# Substitutions in a minibinder against archaeal 30S ribosomal protein S17

The target is 30S ribosomal protein S17 from Archaea.

Target sequence: MRGQILEGTVVSDKAERTVTVERSFYKFIRKYERYEKRKSKIKAHKPDCIEVRVGDTVKIAECRPLSKTKNFVVVEVKGEE

Starting binder: PEFSPEMLEFLRDQAELILEDFLESPEYEGKSEEDLLEYFRDNYGDIFSPETQEKIREFLIEAFEKANQ

Co-folded model of the target and the binder:
Amino acid sequence: MRGQILEGTVVSDKAERTVTVERSFYKFIRKYERYEKRKSKIKAHKPDCIEVRVGDTVKIAECRPLSKTKNFVVVEVKGEE
Amino acid sequence: PEFSPEMLEFLRDQAELILEDFLESPEYEGKSEEDLLEYFRDNYGDIFSPETQEKIREFLIEAFEKANQ
């Protein structure tokens, strides 16, 4: 069973083996009957085998729910290959 | 289902990032703890598992109280 997969843009890679990924989504605001663009910044683990840089578009996956590592991990860098 | 020390540090960093973004958001007047938790639910509720959300929420409350001292 795979965890949730999200797509976003790397906005920071300052921390060791961790990147910050920003994703955009649209939220329906019932009061105004329209969608509003929202952004979320997610910390994700960077595996040693994947090179990631600020500005890259990446896919991150949630670790399995019962795993001791219950965070997101970079699994793909889009535009690579 | 206990979190490792490394995971707890990771989630605390996540919570601090969320608080920072909340404080910069123009959406909430007054910036109360209830507003912070609503912001977290609205923007991150579809991302993290229930167990992870609970731990991040604890760190959010801790960070918010510290910021108001």

Every structure and binding outcome here is predicted, and none is measured.

## P1N+F10L

P1N+F10L is predicted to be harmless but no improvement, so the starting design remains the parent. N1, at the binder's N-terminus, only grazes target K68. In helix 1, L10 keeps the packing that F10 has against target K43 and N71 but loses A44, suggesting that the aromatic ring is dispensable.

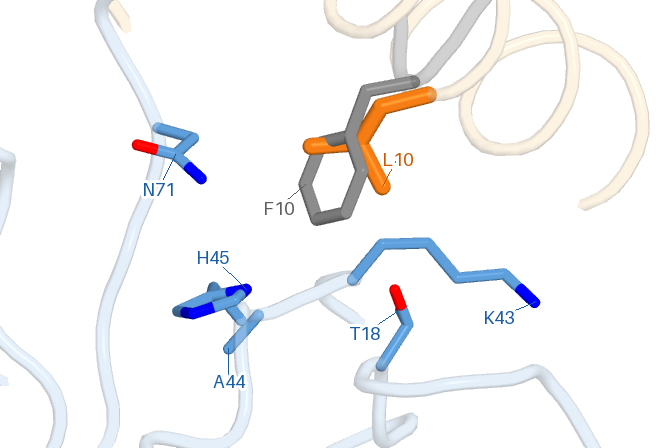
F10L near target K43, A44 and N71, with the old side chain gray, the new one orange and target residues blue. These views use one predicted model apiece and draw its polar contacts as dashes; only those that persist from model to model count as bonds in the text.

## L17E+E27A

This pair is computed to be unfavorable. In the parent, L17 of helix 1 lies against target K41 and K43, and loop residue E27 forms a salt bridge with target R38. The candidate has no reliable docked structure, and either loss could be responsible.

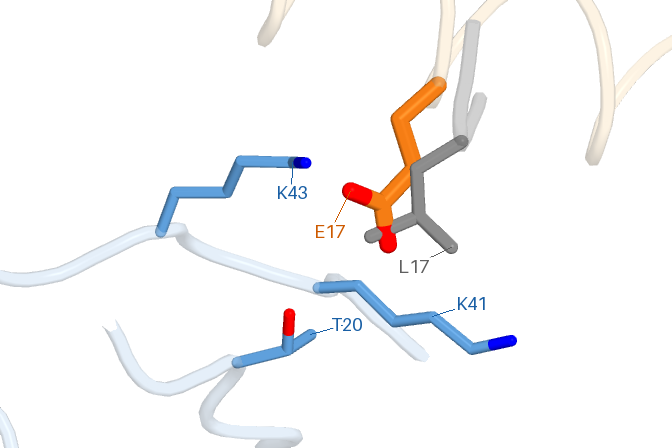
L17E beside target T20, K41 and K43.

## F10S

F10S is predicted to be helpful and becomes the parent. Serine gives up the ring's packing on target K43 and A44, instead touching K70 and hydrogen bonding to the N71 backbone. Binder E2 and S4 now reach target L66, and S4 makes a backbone hydrogen bond with P65. A small side chain may let the binder's N-terminal end settle against this target loop.

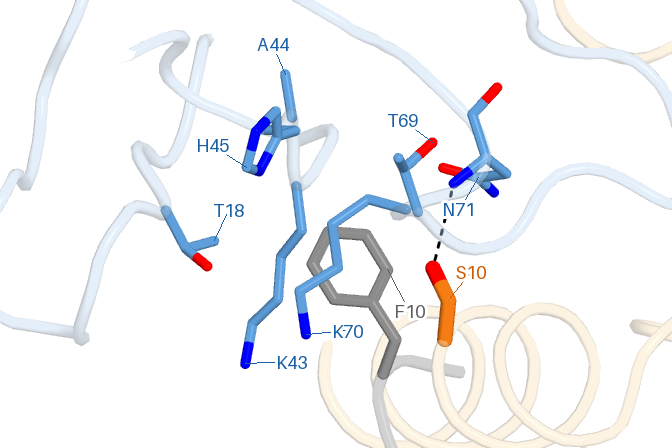
F10S among target K43, A44, K70 and N71.

## L17D+I47L

L17D+I47L is computed to be strongly unfavorable, with no dependable pose. Aspartate puts a charge where L17 packs on target lysines. Leucine reshapes the loop side chain that rests on target L6, R23, I42 and F72. Their effects cannot be separated here.

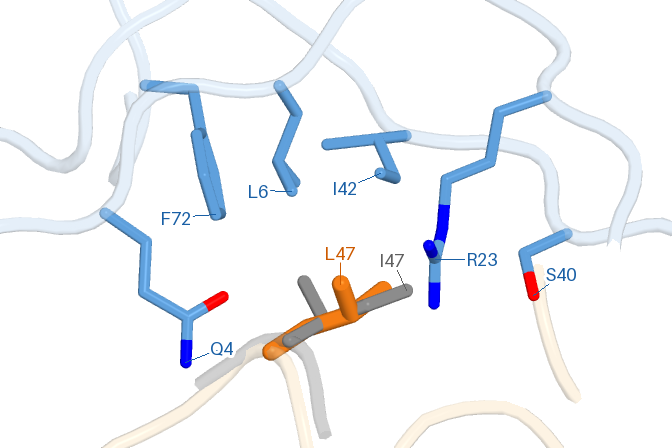
I47L near target L6, R23, I42 and F72.

## M7F+Q14V

These two helix 1 substitutions are predicted to be very harmful, and the docking becomes uncertain. The parent's flexible M7 fits against target P65, K70 and N71, where a rigid ring may be awkward. Its Q14 hydrogen bonds to the backbone of target K41 and K43, which a valine side chain cannot do.

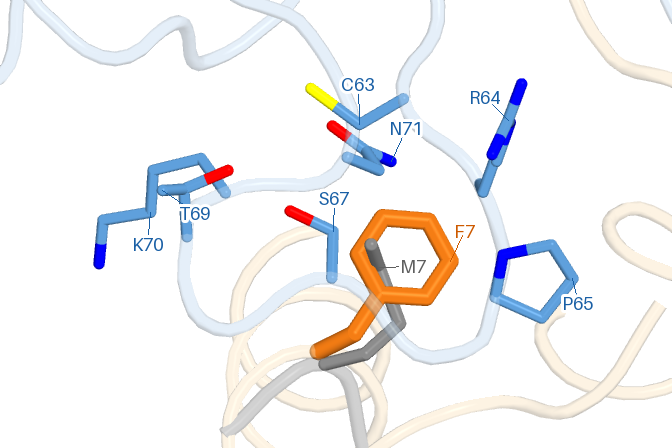
M7F near target P65, K70 and N71, with the candidate laid onto the parent's pose.

## Q14L

Q14L alone is computed to be highly unfavorable and yields no convincing complex. Leucine is close to glutamine in size but has no amide. The likely cost is the hydrogen bonding to target K41 and K43, an explanation that also fits the valine candidate.

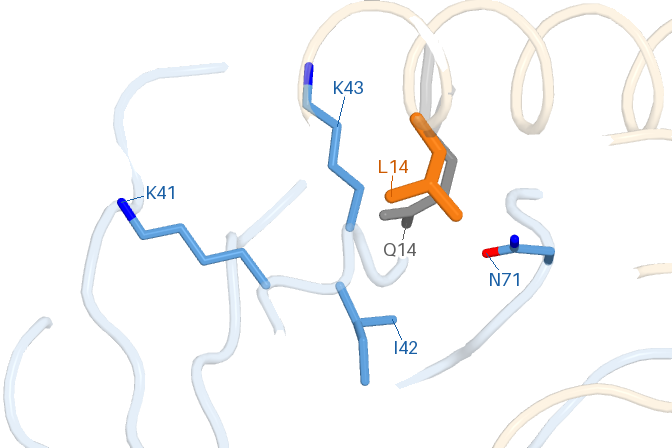
Q14L near target K41, I42 and K43, with the candidate laid onto the parent's pose.

## E6M+S10L

Together, E6M+S10L are predicted to be very harmful. In helix 1, M6 loses the contact that E6 makes with target K68, while L10 packs on K43 and N71 without serine's hydrogen bond. Binder residues 2 to 4 lose contacts with target P65 and L66. This resembles a reversal of F10S, although E6M may contribute.

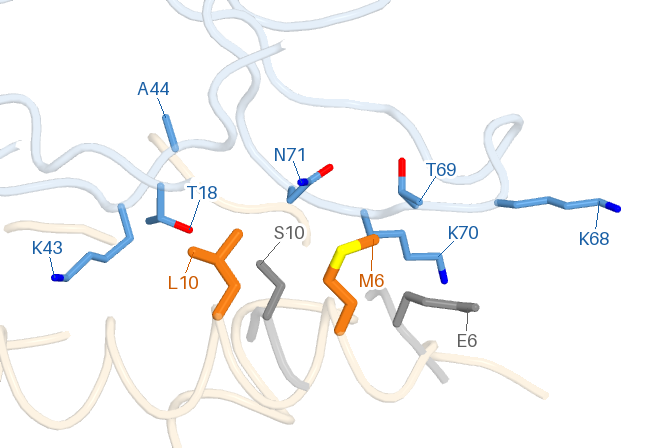
S10L and E6M near target K43, K68, K70 and N71.

## E2Y+L17D

The candidate E2Y+L17D is computed to be unfavorable. Near the N-terminus, Y2 merely brushes target P65 and L66, whereas E2 packs on L66. D17 gains a salt bridge with target K43, but binder Q14 loses its hydrogen bond to that residue and D21 loses its salt bridge to K41. The new charge pair apparently cannot make up for these losses.

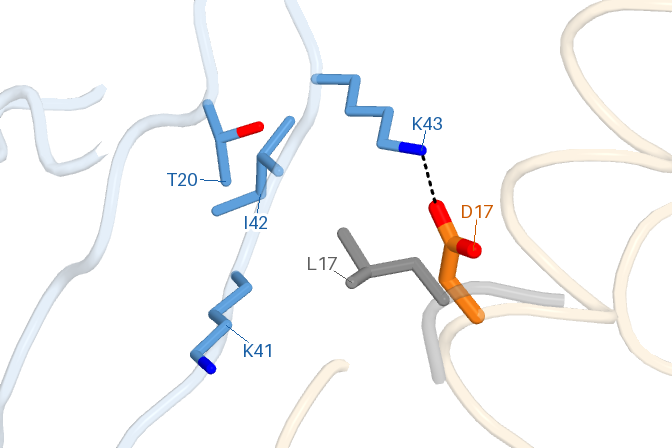
L17D beside target K41, I42 and K43.

## I47L+E51Y

I47L+E51Y is predicted to be harmful. L47 still meets target L6, R23 and I42 but misses F72, perhaps because leucine branches farther from the backbone. In helix 3, E51 hardly touches the target and Y51 finds no lasting partner. Binder S49 also loses a hydrogen bond to target E62, so the cause is not isolated.

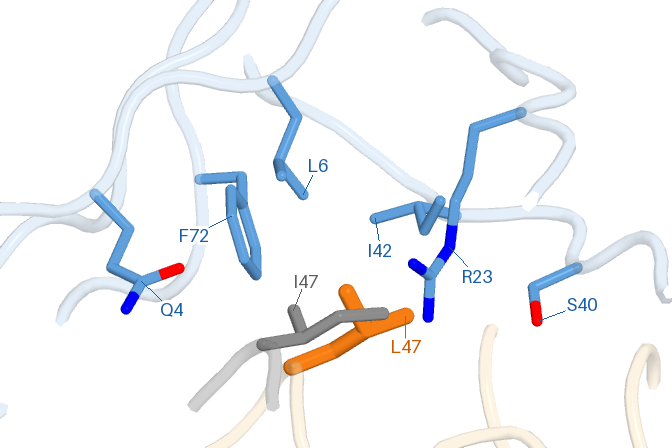
I47L among target L6, R23, I42 and F72.

## N43Y+I47V

N43Y+I47V is computed to be favorable, and both substitutions pass into the parent. In helix 2, Y43 keeps asparagine's contacts with target R38 and S40, adding packing on F25 and hydrogen bonds with R38 and R23, the latter through the backbone. Tyrosine suits such a mixed aromatic and charged surface. V47, beta-branched like isoleucine, retains target L6, I42 and F72. Neither substitution can be credited alone.

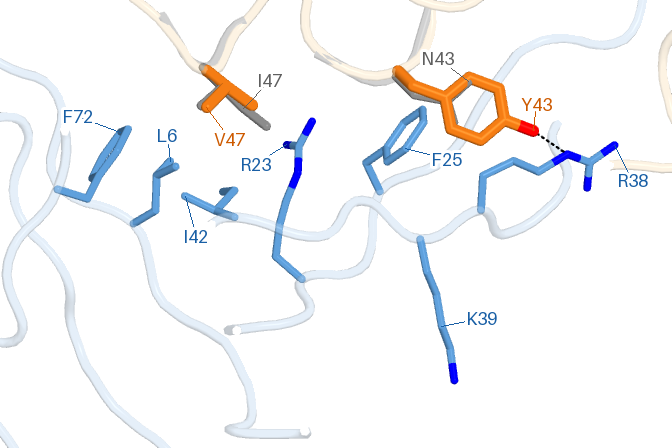
I47V and N43Y near target L6, R23, F25, R38, I42 and F72.

## E2P+D21Q

This pair is predicted to be helpful and is carried forward. P2 preserves the packing on target L66 and may stiffen the N-terminus. In helix 1, D21 has only a marginal contact with target K41, whereas the longer Q21 packs on it and hydrogen bonds to its backbone. Binder Q14 exchanges its own bond to K41 for one to N71. The gain could come from either substitution.

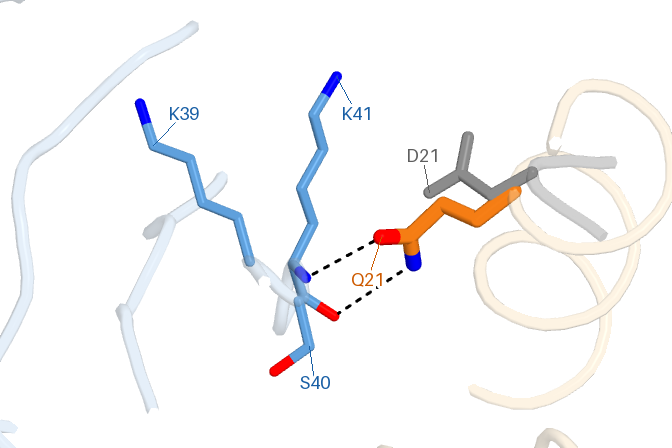
D21Q beside target K39, S40 and K41.

## L17V+T52N

L17V+T52N is computed to be unfavorable. The parent's L17 spans target K41, I42 and K43, but valine reaches only K43, and binder Q21 loses its hydrogen bond to K41. In helix 3, N52 replaces a glancing contact with hydrogen bonds to target E62 and the C63 backbone, evidently without compensating.

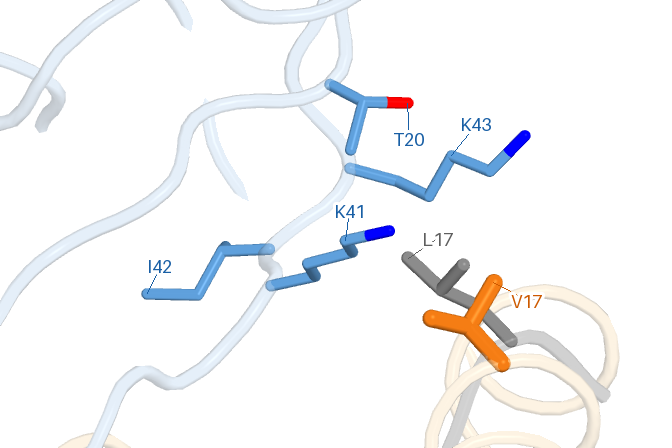
L17V near target K41, I42 and K43.

## K66E

K66E is predicted to be harmless, with no gain, and is not kept. Neither side chain at this helix 3 position makes steady contact with the target, which probably explains why reversing the charge matters so little.

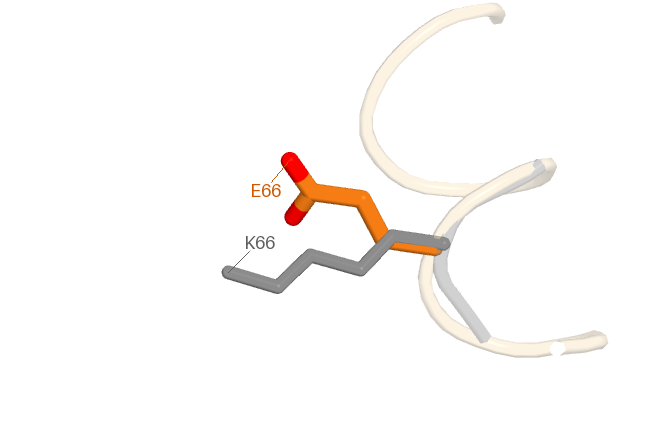
K66E, with no target residue close enough to be drawn.

## S49Y

For S49Y, the computed effect is unfavorable. This loop serine hydrogen bonds to target E62 through both its backbone and its side chain. Tyrosine keeps the backbone bond and adds contacts with G3 and R64, but loses the side-chain bond, while binder Q14 lets go of target N71. The extra surface seems a poor trade for a short, well-placed hydroxyl.

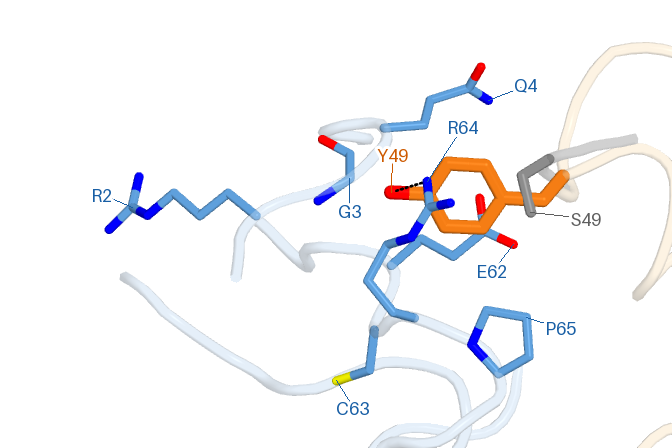
S49Y near target G3, E62 and R64.

## L17V

On its own, L17V is predicted to be harmful. Valine again touches only target K43, and binder Q14 shifts from N71 back to K41. With the glutamate and aspartate candidates, this suggests that position 17 needs both leucine's reach and its nonpolar surface, which suits the aliphatic stems of lysines.

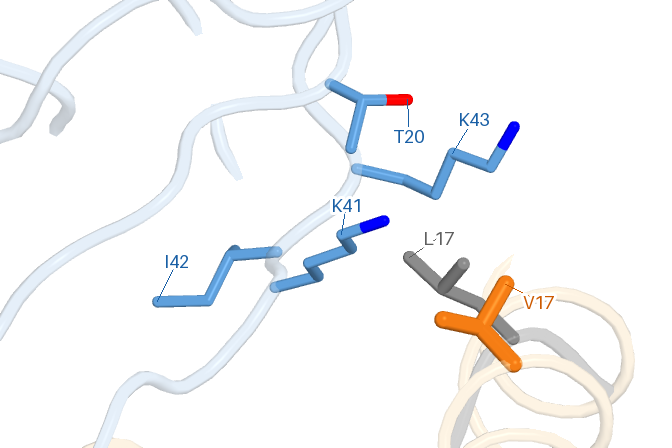
L17V alone, beside target K41, I42 and K43.

## D13W+Y43E

D13W+Y43E is computed to be strongly unfavorable. In helix 1, W13 turns faint contacts into packing on target T18, K43 and K70. E43 still touches target F25 and forms a salt bridge with R38, but lacks the ring that packs on R38. Binder Y44 and D46 lose contacts with target K41 and Q4, respectively. These changes do not clearly explain so large a drop.

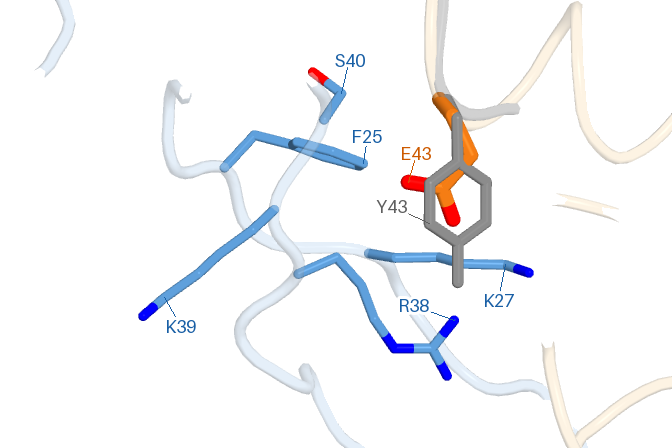
Y43E near target F25, K27 and R38.

## F48L

F48L is predicted to be harmful. The loop phenylalanine packs on target N71 and F72, whereas leucine keeps only F72. Binder Q14 also loses N71, so the larger ring may help seat this part of the interface.

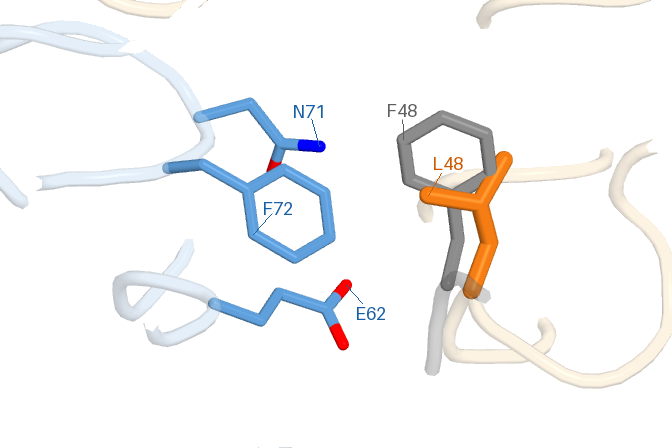
F48L beside target E62, N71 and F72.

## T52H

The single substitution T52H is computed to be highly unfavorable. T52 sits lightly against target E62 and N71, but H52 packs on and hydrogen bonds to Y35, elsewhere on the target. Binder P2 and S4 lose target P65 and L66. The binder appears to dock differently, perhaps because histidine is too bulky for the original site.

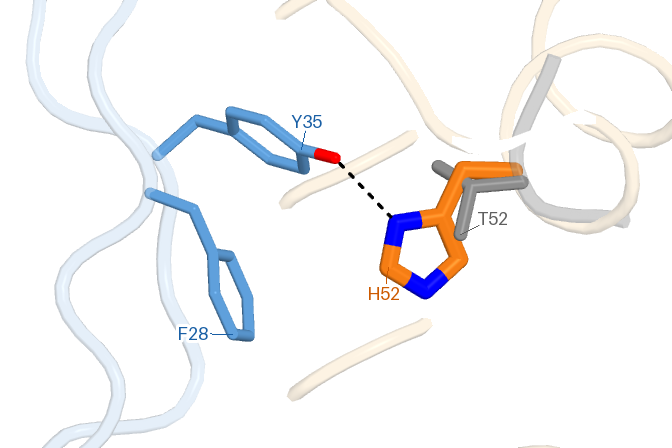
T52H near target F28 and Y35, with the parent laid onto the new pose.

## L17D+Y43N

L17D+Y43N is predicted to be very harmful. D17 forms a salt bridge with target K43 but abandons K41 and I42. N43 retains packing on target R38 while losing F25 and tyrosine's hydrogen bonds. Binder Q21, E27 and F48 lose contacts too, consistent with two patches weakening at once.

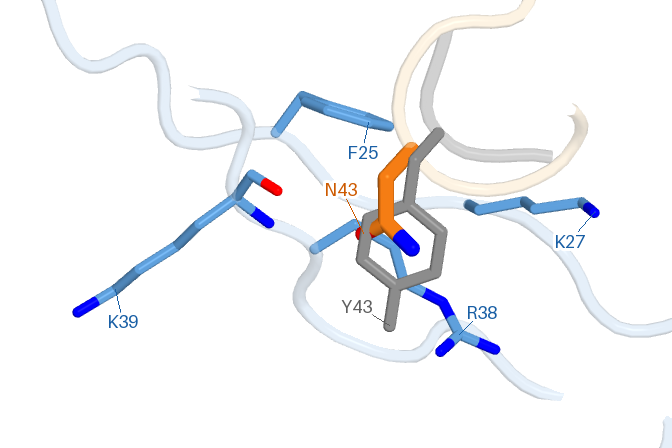
Y43N near target F25, K27 and R38.

## The final design

The best design carries E2P+F10S+D21Q+N43Y+I47V. It is computed to be far more favorable than the start, with a confidently predicted interface.

Final binder: PPFSPEMLESLRDQAELILEQFLESPEYEGKSEEDLLEYFRDYYGDVFSPETQEKIREFLIEAFEKANQ

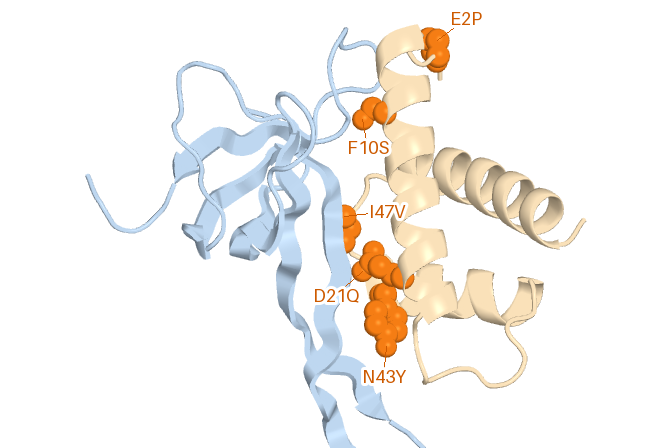
The final complex, with the target pale blue, the binder pale orange and side chains that differ from the start as orange spheres.

## What the predictions favor

Along target K41 to K43, the predictions favor glutamine at binder position 14 for backbone hydrogen bonding and leucine at 17 for packing. Q21 adds to this patch, though it is tested only with P2. Against the target loop from P65 to N71, they favor a small, polar serine at 10, with M7 and the N-terminal residues lying close.

On the surface formed by target L6, I42 and F72, the best designs place a beta-branched residue at 47, with phenylalanine at 48 beside it. Tyrosine at 43, introduced together with V47, covers target F25 and R38. Serine at 49 suits target E62.

The predictions argue against nonpolar replacements at 14, shorter or acidic residues at 17, and bulky rings at 49 and 52. Although the site is rich in lysine and arginine, no candidate that installs an acidic residue there improves on its parent. Preserving close packing and backbone hydrogen bonds appears to matter more than adding a salt bridge.